Learning an antibody interface on acyl carrier protein, one mutation at a time

Target, acyl carrier protein from Desulfovibrio (possibly one domain of it): MSVDIKALQQALKDAGIAPANGGEWLADVPLLRQGLDSIDFPAFIALLEDRFKVSISDAEMMRLRTLNDFAAFLDGKAG
Starting antibody, heavy chain (HC) and light chain (LC) variable domains: VH: EVQLVESGGGLVQPGGSLKLSCAASGFDDTDYIIHWVRQASGKGLEWVGRIMPKLLGYATAYAASMRGRLTISRDDSKNTAFLQMNSLKSDDTAMYYCVITDEDFKMQWGQGTLVTVSS VL: DIVMTQSPLSLSVTPGEPASISCRSSQSLVLSNGKSDLEWYLQKPGQSPQPLIYLASNRESGVPDRFSGSGSGTDFTLKIIRVEAEDAGTYYCMQSSKIPATFGQGTRLEIK

Predicted starting complex, target first:
């Protein structure tokens, strides 16, 4: 299954996480610059691990800054 | 040149506390994971815990055997990590290493600092 | 927890002969890039562990090419083509893909 940005935006919404600008999450901007905080980031990771049935290692996590990064990562893991 | 230097080890009585430091130098930034690993004399290596970089909220994780007795923290302005150990027991006697993992999965180890818990 | 199992636990080798150390994990260590997150370390007496191999098969900088790592998923091997006296020590495999990070029990390599 191809992971698209809308699915990731929905996952953020399902986790109760809204962007600081009040609109939608931009795909090519770091999530932390859009208002994702240190409490929300682990919650988002846990949701993605459960929804996509993947494990995200600590080292892999350090490269996941934008929704585009997550989409590319999940496409590589999703079988 | 990248270096990790631990300090703060020493002799402490059971029930006591110690704060270990890990000074990092030669890194371009602080975007790395900092782990603590210990090794009792003549024994294998045991992961103790880690702290994530700022971009991941400094999130901590600890080994189950150590949960509730440890606090890992870091001060990025000084490139230093800390391991606060409380309620120390004799079986906490070990060499304690700090270890850094970068985004390329490479690890750097310090030389260790010895903690001895004895009456 | 991922259990890391090394074999043998002790190995005595004549200088110039090959050595082989096995490491097995209780769960797959495969990352999204297809590589396995498995490290090998050498700890010489009185020293901290020194990195040898990362991502199962990549030699760390400065590690002689007589060391090689292979395997993927759950079964991994460290090989030394011709053992030298400086290779004596205890070898550990390690995974850090899942919390807690875990190590094998170690393999003591002695030079005859």

Acyl carrier protein is the small protein that carries growing acyl chains during fatty acid synthesis. The site considered here mixes helix and loop. It offers greasy side chains (L32, L36, F41, M61, M62, F73), acids (D37, D58, E60) and bases (R63, R65). Residues are numbered sequentially along each chain, and any residue without an HC or LC label belongs to the target.

The structures are modelled, and every verdict on binding is a computed one, taken from how a structure prediction model judges the interface; nothing here is measured. Each variant is compared with the working design, which is the best one so far. At the outset that is the starting antibody, whose placement on the target is too uncertain to assign contacts.

The first mutation is D to I at HC position 31, in CDR-H1. It trades an acid for a greasy side chain, and what D31 touches is not yet known. I'm tempted to drop it from the panel. Would that mean missing a better binder?

Result: No, it is predicted to bind about the same. The model still can't place the antibody reliably, so no contact explains the tie. The working design keeps D31.

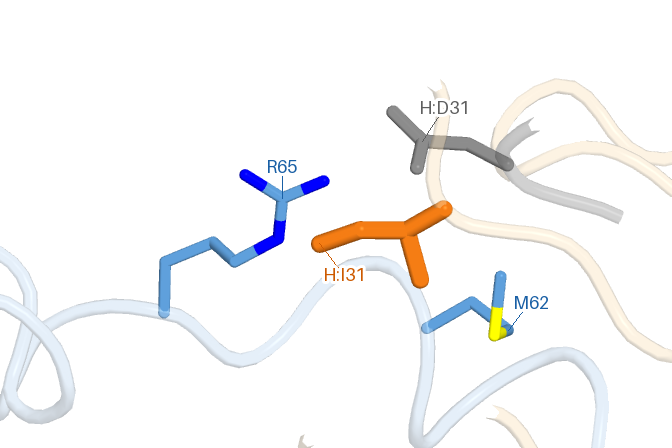
HC D31I, with the old side chain in gray, the new one in orange and target residues M62 and R65 in blue. Only one of the repeated predictions is pictured each time, with dashes for its possible hydrogen bonds; only those that persist from model to model count as bonds in the text.

Next, two mutations come together: G to Q at HC position 57, in CDR-H2, and F to D at HC position 105, in CDR-H3. One adds a polar side chain where there was none, and the other swaps an aromatic ring for an acid. The old contacts are again unknown. Say whether the pair hurts or helps the binder's binding to the target.

Result: Hurts, by prediction. There is still no trustworthy placement, so the contacts can't say why, and the pair can't be split. Neither mutation is kept.

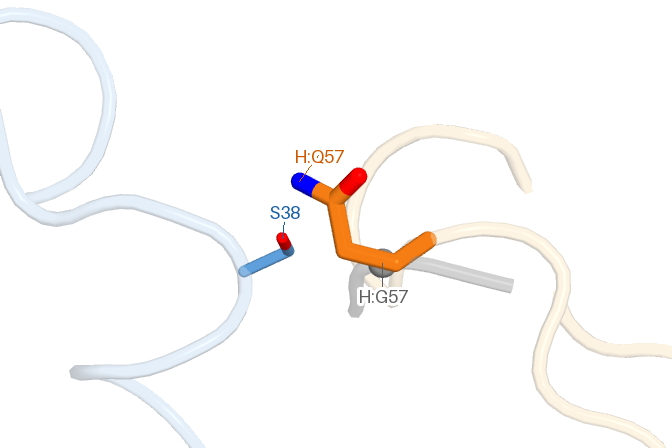
HC G57Q, shown near target residue S38.

Now E to K at HC position 103, in CDR-H3, joins S to K at LC position 97, in CDR-L3. Both put a positive charge where there was an acid or a small polar group. Neither old residue has a known contact. Might this variant be expected to bind the target more poorly?

Result: No; it is predicted to bind better, and it becomes the working design. The model now places the antibody with enough confidence to read contacts. HC K103 lies against M62, and its backbone hydrogen-bonds to R63, while LC K97 only grazes S55 and S57. Lysine's long carbon chain may suit M62, but the two mutations arrived together, so neither earns the credit alone.

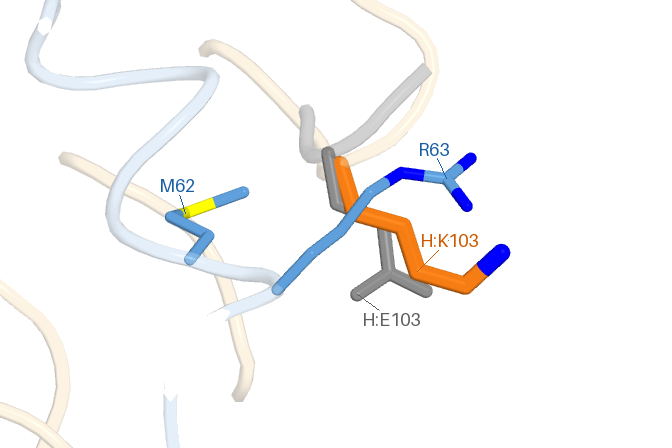
HC E103K, shown with target residues M62 and R63.

Return to HC position 57, this time with G to Y. In the working design, G57 makes only slight contact with L32 and S38. Indicate whether the mutation raises, lowers, or preserves binding to the target.

Result: Raises it, by prediction, and Y57 joins the working design. The tyrosine packs against L32, D37, S38 and F41, and its side chain hydrogen-bonds to the backbone of L36. HC K103 also comes to rest against R63. This is a single mutation, so the gain belongs to it. A likely reason is that a large aromatic ring with a polar end suits a patch that is part greasy, part polar.

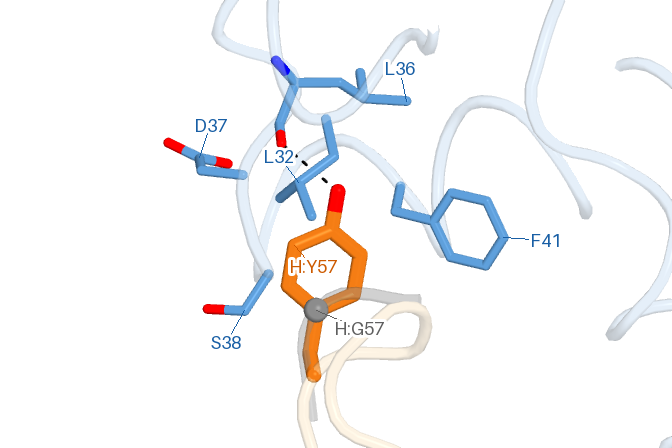
HC G57Y, shown with target residues L32, L36, D37, S38 and F41.

Two CDR-H2 mutations follow: L to F at HC position 55, and Y back to G at HC position 57. L55 packs on R65, and Y57 has the contacts just described. Rate the pair as positive, negative, or null for affinity.

Result: Negative, most likely, so both are left out. F55 reaches M62 as well as R65, and HC M52 gains packing on M61. But G57 keeps only a faint touch on S38, and HC K103 no longer packs on R63. Losing the tyrosine's contacts probably outweighs the new ones, in line with the previous variant. What F55 does by itself stays open.

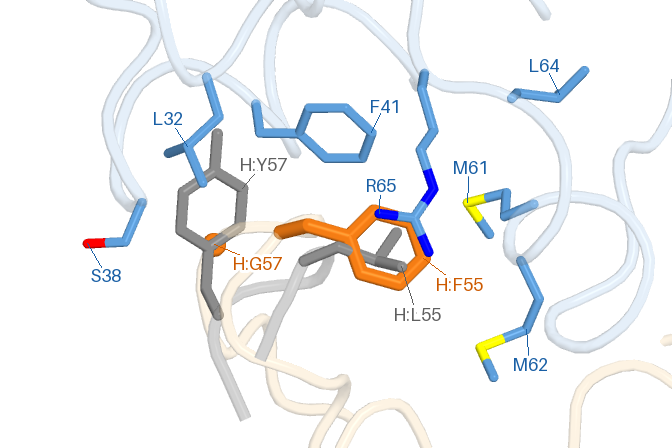
HC L55F and Y57G, shown with target residues L32, S38, F41, M61, M62, L64 and R65.

Consider F to N at HC position 105, in CDR-H3. F105 packs on A59 and E60. Choose one label for the mutation: beneficial, detrimental, or neutral.

Result: Detrimental, by prediction, and F105 stays. N105 makes only light contact with A59 and R63. Nearby, HC K103 loses its packing on R63, and HC D104 loses its salt bridge to the same arginine. Asparagine is smaller and more polar than phenylalanine, so it probably covers this surface less well.

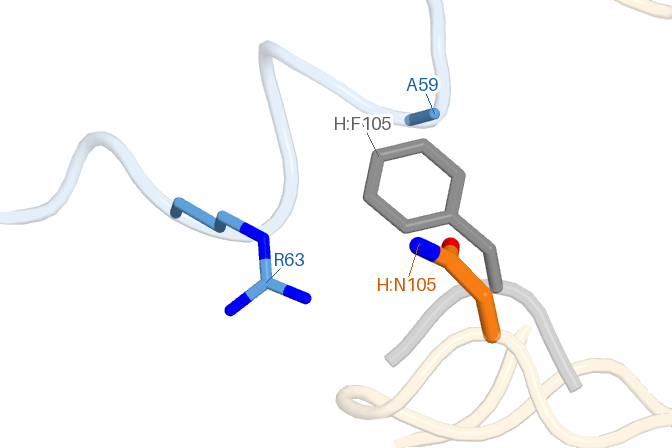
HC F105N, with the old binder laid onto the new pose, shown with target residues A59 and R63.

The next pair is I to W at HC position 33, in CDR-H1, and K to Y at LC position 98, in CDR-L3. I33 packs on D58 and M62, while K98 merely brushes S55. I'm tempted to drop the pair from the panel. Would that mean missing a better binder?

Result: No, drop it; predicted binding falls sharply. The model loses its confident placement altogether, so there are no new contacts to read. Tryptophan is much larger than isoleucine and may not fit at a packed position, but LC K98Y came along too, and the blame can't be assigned.

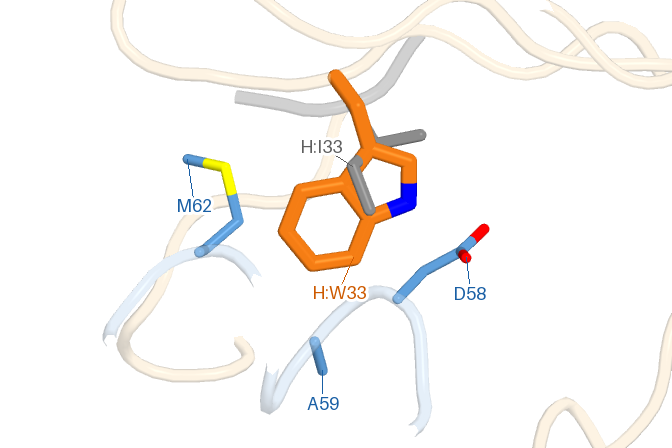
HC I33W, shown with target residues D58, A59 and M62.

Now D to E at HC position 104, in CDR-H3, comes with L to M at LC position 31, in CDR-L1. D104 forms a salt bridge with R63, and L31 packs on E60. Say whether the pair hurts or helps the binder's binding to the target.

Result: Hurts, by prediction, and neither is kept. Yet E104 still forms the salt bridge and M31 still packs on E60. The one listed loss is HC K103's packing on R63. The contacts explain little here, and the pair leaves the cause unresolved.

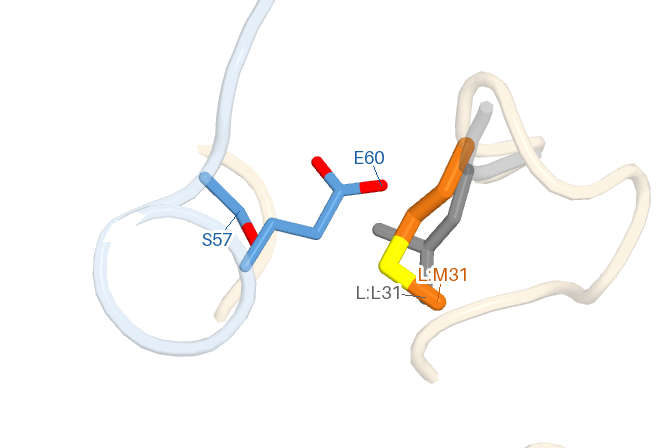
LC L31M, shown with target residues S57 and E60.

Take S to Q at LC position 32, in CDR-L1. S32 hydrogen-bonds to E60 through its backbone, makes a further hydrogen bond to E60, and packs on F73 and K77. Might this variant be expected to bind the target more poorly?

Result: No; it is predicted to bind better, and Q32 enters the working design. The backbone bond to E60 and the packing on F73 remain. The other E60 bond and the K77 contact go, while the glutamine side chain hydrogen-bonds to the backbone of F73. LC N33 also packs on G79. Glutamine's longer polar side chain probably helps it reach that backbone.

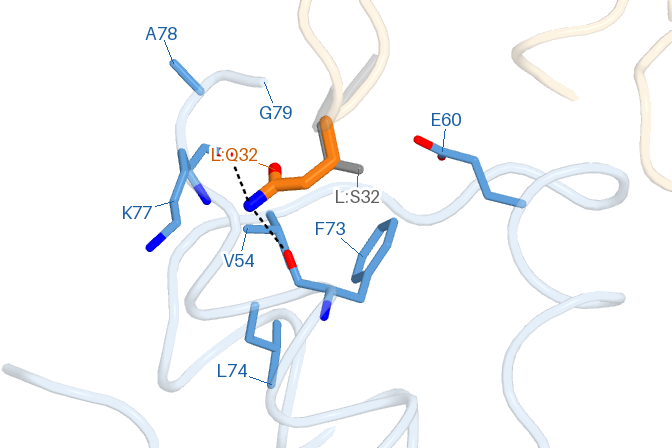
LC S32Q, shown with target residues V54, E60, F73, L74, K77, A78 and G79.

T to R at HC position 101, in CDR-H3, brings size and positive charge. T101 makes only a slight contact with M62. Indicate whether the mutation raises, lowers, or preserves binding to the target.

Result: Preserves it, by prediction, so T101 stays. R101 packs on A59, but HC K103 gives up its packing on R63. One contact gained and one lost may roughly cancel.

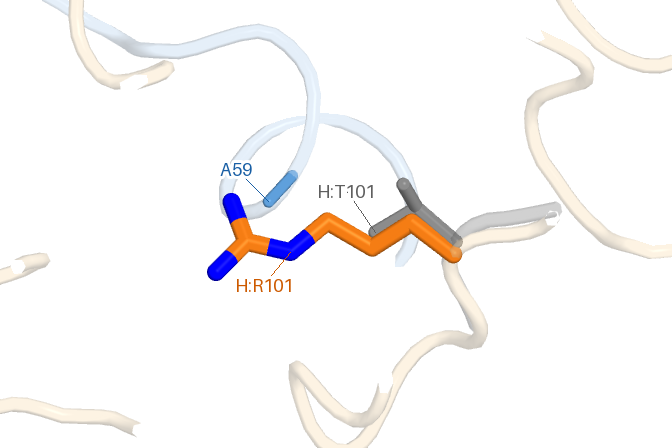
HC T101R, shown with target residue A59.

The same position can take a greasy residue instead: T to L at HC position 101, again starting from that slight touch on M62. Rate the mutation as positive, negative, or null for affinity.

Result: Null, most likely, and T101 stays again. L101 only skims A59 and M62. With so little contact before or after, a small effect is unsurprising.

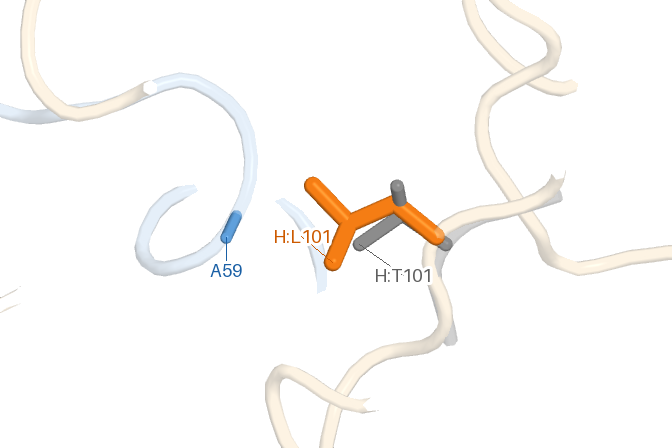
HC T101L, shown with target residue A59.

Two aromatic positions change together: Y to D at HC position 57 and F to Y at HC position 105. Y57 packs on L32, D37, S38 and F41 and hydrogen-bonds to the backbone of L36; F105 packs on A59 and E60. Choose one label for the pair: beneficial, detrimental, or neutral.

Result: Detrimental, and by a wide predicted margin; both are rejected. D57 hydrogen-bonds to S38 and to its backbone, but loses the contacts with L32, D37, L36 and F41. Y105 keeps A59 and loses E60. HC K103's packing on R63 and LC N33's on G79 vanish too. A short acid can't replace the ring against greasy residues, and it sits near the like-charged D37, which probably contributes. The share due to F105Y is unknown.

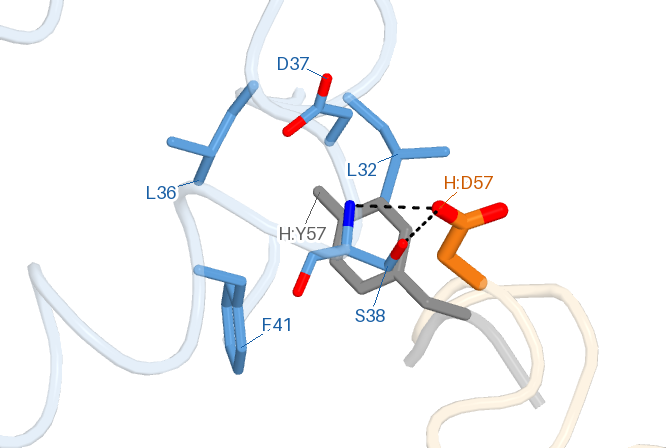
HC Y57D, shown with target residues L32, L36, D37, S38 and F41.

D to Y at HC position 102, in CDR-H3, replaces an acid that lightly touches M62 with a bulky aromatic. I'm tempted to drop it from the panel. Would that mean missing a better binder?

Result: No, it is predicted to bind about the same, and D102 stays. Y102 has no lasting contact with the target. Next door, HC K103 loses its packing on M62 and R63, and HC D104 loses its salt bridge to R63. Those losses would suggest a decline, so the contacts don't account for the tie.

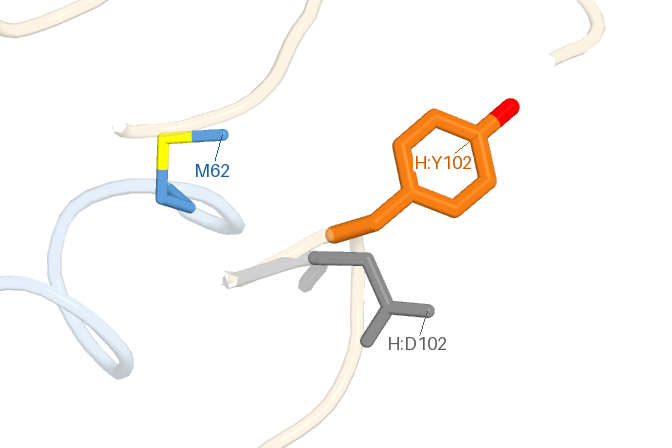
HC D102Y, shown with target residue M62.

HC position 104 changes from D to E once more, now with N to D at LC position 33, in CDR-L1. D104 forms its salt bridge with R63, and N33 packs on G79. Say whether the pair hurts or helps the binder's binding to the target.

Result: Neither, by prediction, and the working design is unchanged. E104 now only skims R63, D33 lightly touches G76 and A78, and HC K103 loses its packing on R63. The weaker contacts bring no predicted penalty, and the model gives no clear reason.

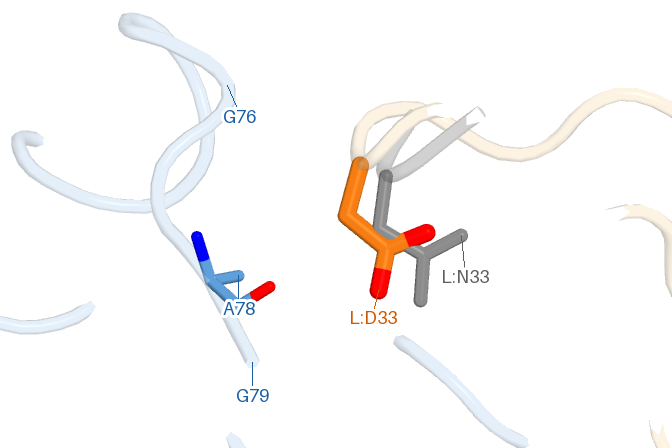
LC N33D, shown with target residues G76, A78 and G79.

L to F at HC position 55 reappears, this time with Y57 left in place and with D to L at LC position 37, in CDR-L1. L55 lightly touches L32, M62 and R65; D37 in the light chain has no stable contact. Might this variant be expected to bind the target more poorly?

Result: No; it is predicted to bind better, and both mutations join the working design. F55 packs on M62 and R65, while LC L37 just grazes S57 and A59. There is a cost: HC K103 loses its packing on M62 and R63 and now sits near R63 with the same charge. The larger, aromatic F55 probably fills more of the surface, though LC D37L may share the credit.

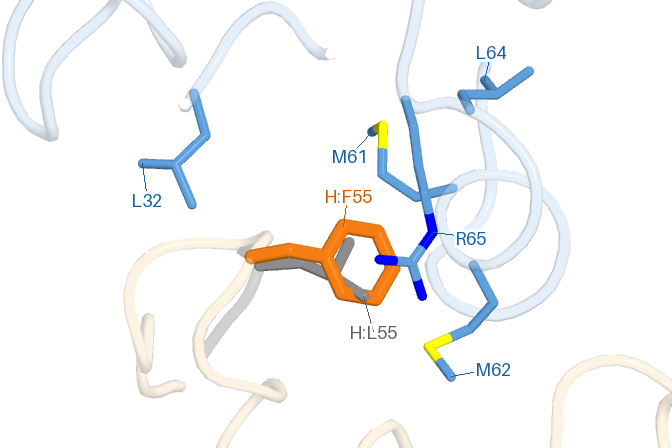
HC L55F, shown with target residues L32, M61, M62, L64 and R65.

In CDR-H1, T to D at HC position 30 is paired with I to V at HC position 33. T30 has no stable contact, and I33 packs on D58 and M62. Indicate whether the pair raises, lowers, or preserves binding to the target.

Result: Preserves it, by prediction, so neither is adopted. D30 still touches nothing consistently. V33 keeps M62 but loses D58, and LC Q32 loses its hydrogen bond to the backbone of F73. Valine is only slightly smaller than isoleucine and just as greasy, which may be why the change is tolerated.

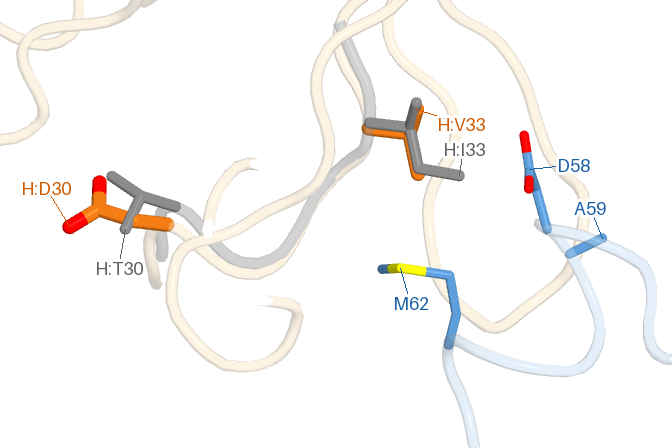
HC T30D and I33V, shown with target residues D58, A59 and M62.

K to E at HC position 54, in CDR-H2, reverses a charge on a residue with no stable target contact. Rate the mutation as positive, negative, or null for affinity.

Result: Null, most likely, and K54 stays. E54 makes no stable contact either, so there is little for the charge to act on.

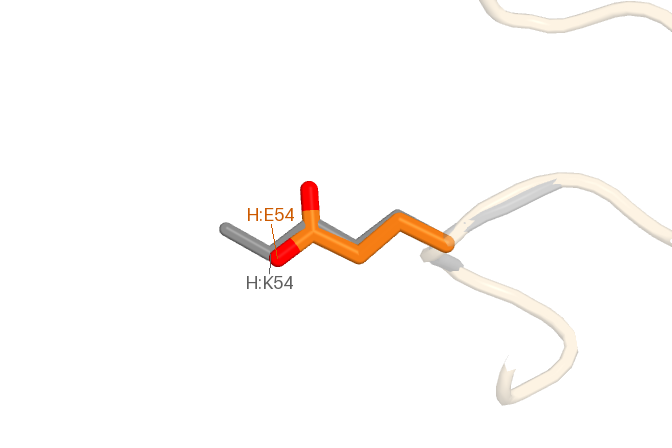
HC K54E, with no target residue close enough to be drawn.

Finally, I to V at HC position 33 is tried without T30D. I33 packs on D58 and M62. Choose one label for the mutation: beneficial, detrimental, or neutral.

Result: Neutral, by prediction, and I33 stays. V33 again keeps M62 and gives up D58. HC K103 regains M62, while LC Q32 again loses its bond to the F73 backbone. The match with the earlier pair suggests that this small trim of a greasy side chain matters little.

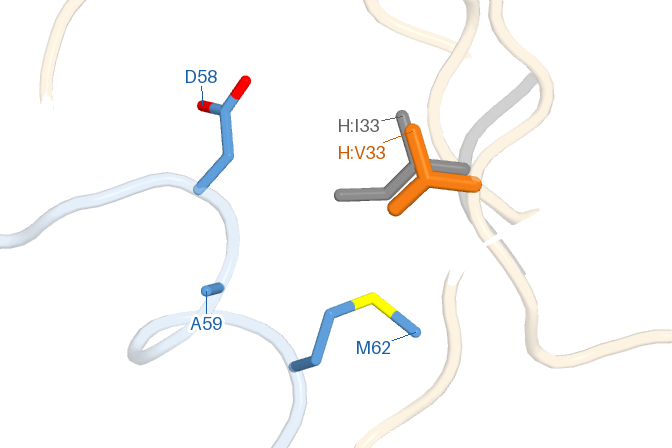
HC I33V, shown with target residues D58, A59 and M62.

The best design is therefore the one carrying HC G57Y, L55F and E103K with LC S32Q, D37L and S97K: VH: EVQLVESGGGLVQPGGSLKLSCAASGFDDTDYIIHWVRQASGKGLEWVGRIMPKFLYYATAYAASMRGRLTISRDDSKNTAFLQMNSLKSDDTAMYYCVITDKDFKMQWGQGTLVTVSS VL: DIVMTQSPLSLSVTPGEPASISCRSSQSLVLQNGKSLLEWYLQKPGQSPQPLIYLASNRESGVPDRFSGSGSGTDFTLKIIRVEAEDAGTYYCMQSKKIPATFGQGTRLEIK

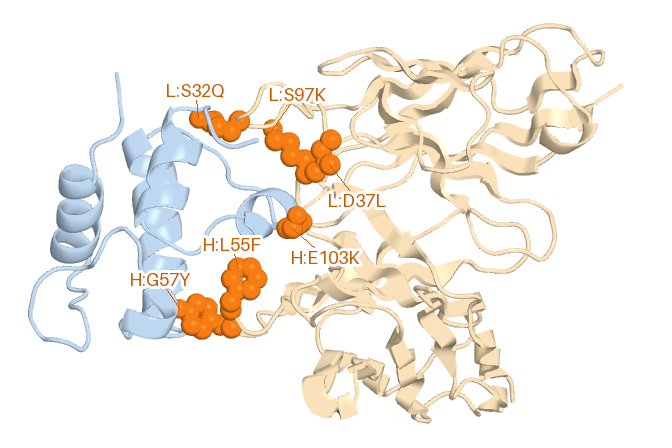
The whole final complex, with the target in pale blue, the binder in pale orange and the side chains that differ from the start as orange spheres.

The model places this design confidently and predicts far better binding than for the starting antibody. So what does this target seem to want from a binder?

Above all, the predictions favor a large aromatic with a polar end at HC position 57, against L32, L36, D37, S38 and F41. Tyrosine gains there as a single mutation, and both later variants that remove it decline, though each carries a second change. HC position 105 favors phenylalanine over A59: asparagine alone is worse, and tyrosine appears only in a losing pair. HC position 55 probably favors phenylalanine over M62 and R65, provided Y57 stays, but its gain is shared with LC D37L. HC position 33 wants a mid-sized greasy residue, isoleucine or valine, against M62; tryptophan is a risk, with the caveat that it was tested only alongside LC K98Y. Beside it, HC L56 packs on F41, M61 and M62 and was never varied.

In the light chain, position 32 favors glutamine, long and polar enough to bond to the backbone near F73. L31 is best left alone, since its only replacement came in a losing pair.

Charges also have partners. In the final model HC R50 pairs with D58, HC D31 with R65 and HC D104 with R63. These look sensible to keep, but the evidence is thin: R50 was never changed, D31 was changed only before contacts could be read, and weakening the D104 contact sometimes cost nothing. HC K103 came in with a winning pair, yet ends near the like-charged R63, so it is a fair place to test other residues.

HC positions 30, 54, 101 and 102 tolerate change and offer little leverage. What the predictions most advise against is giving up aromatic cover at HC positions 57 and 105 for small or acidic side chains.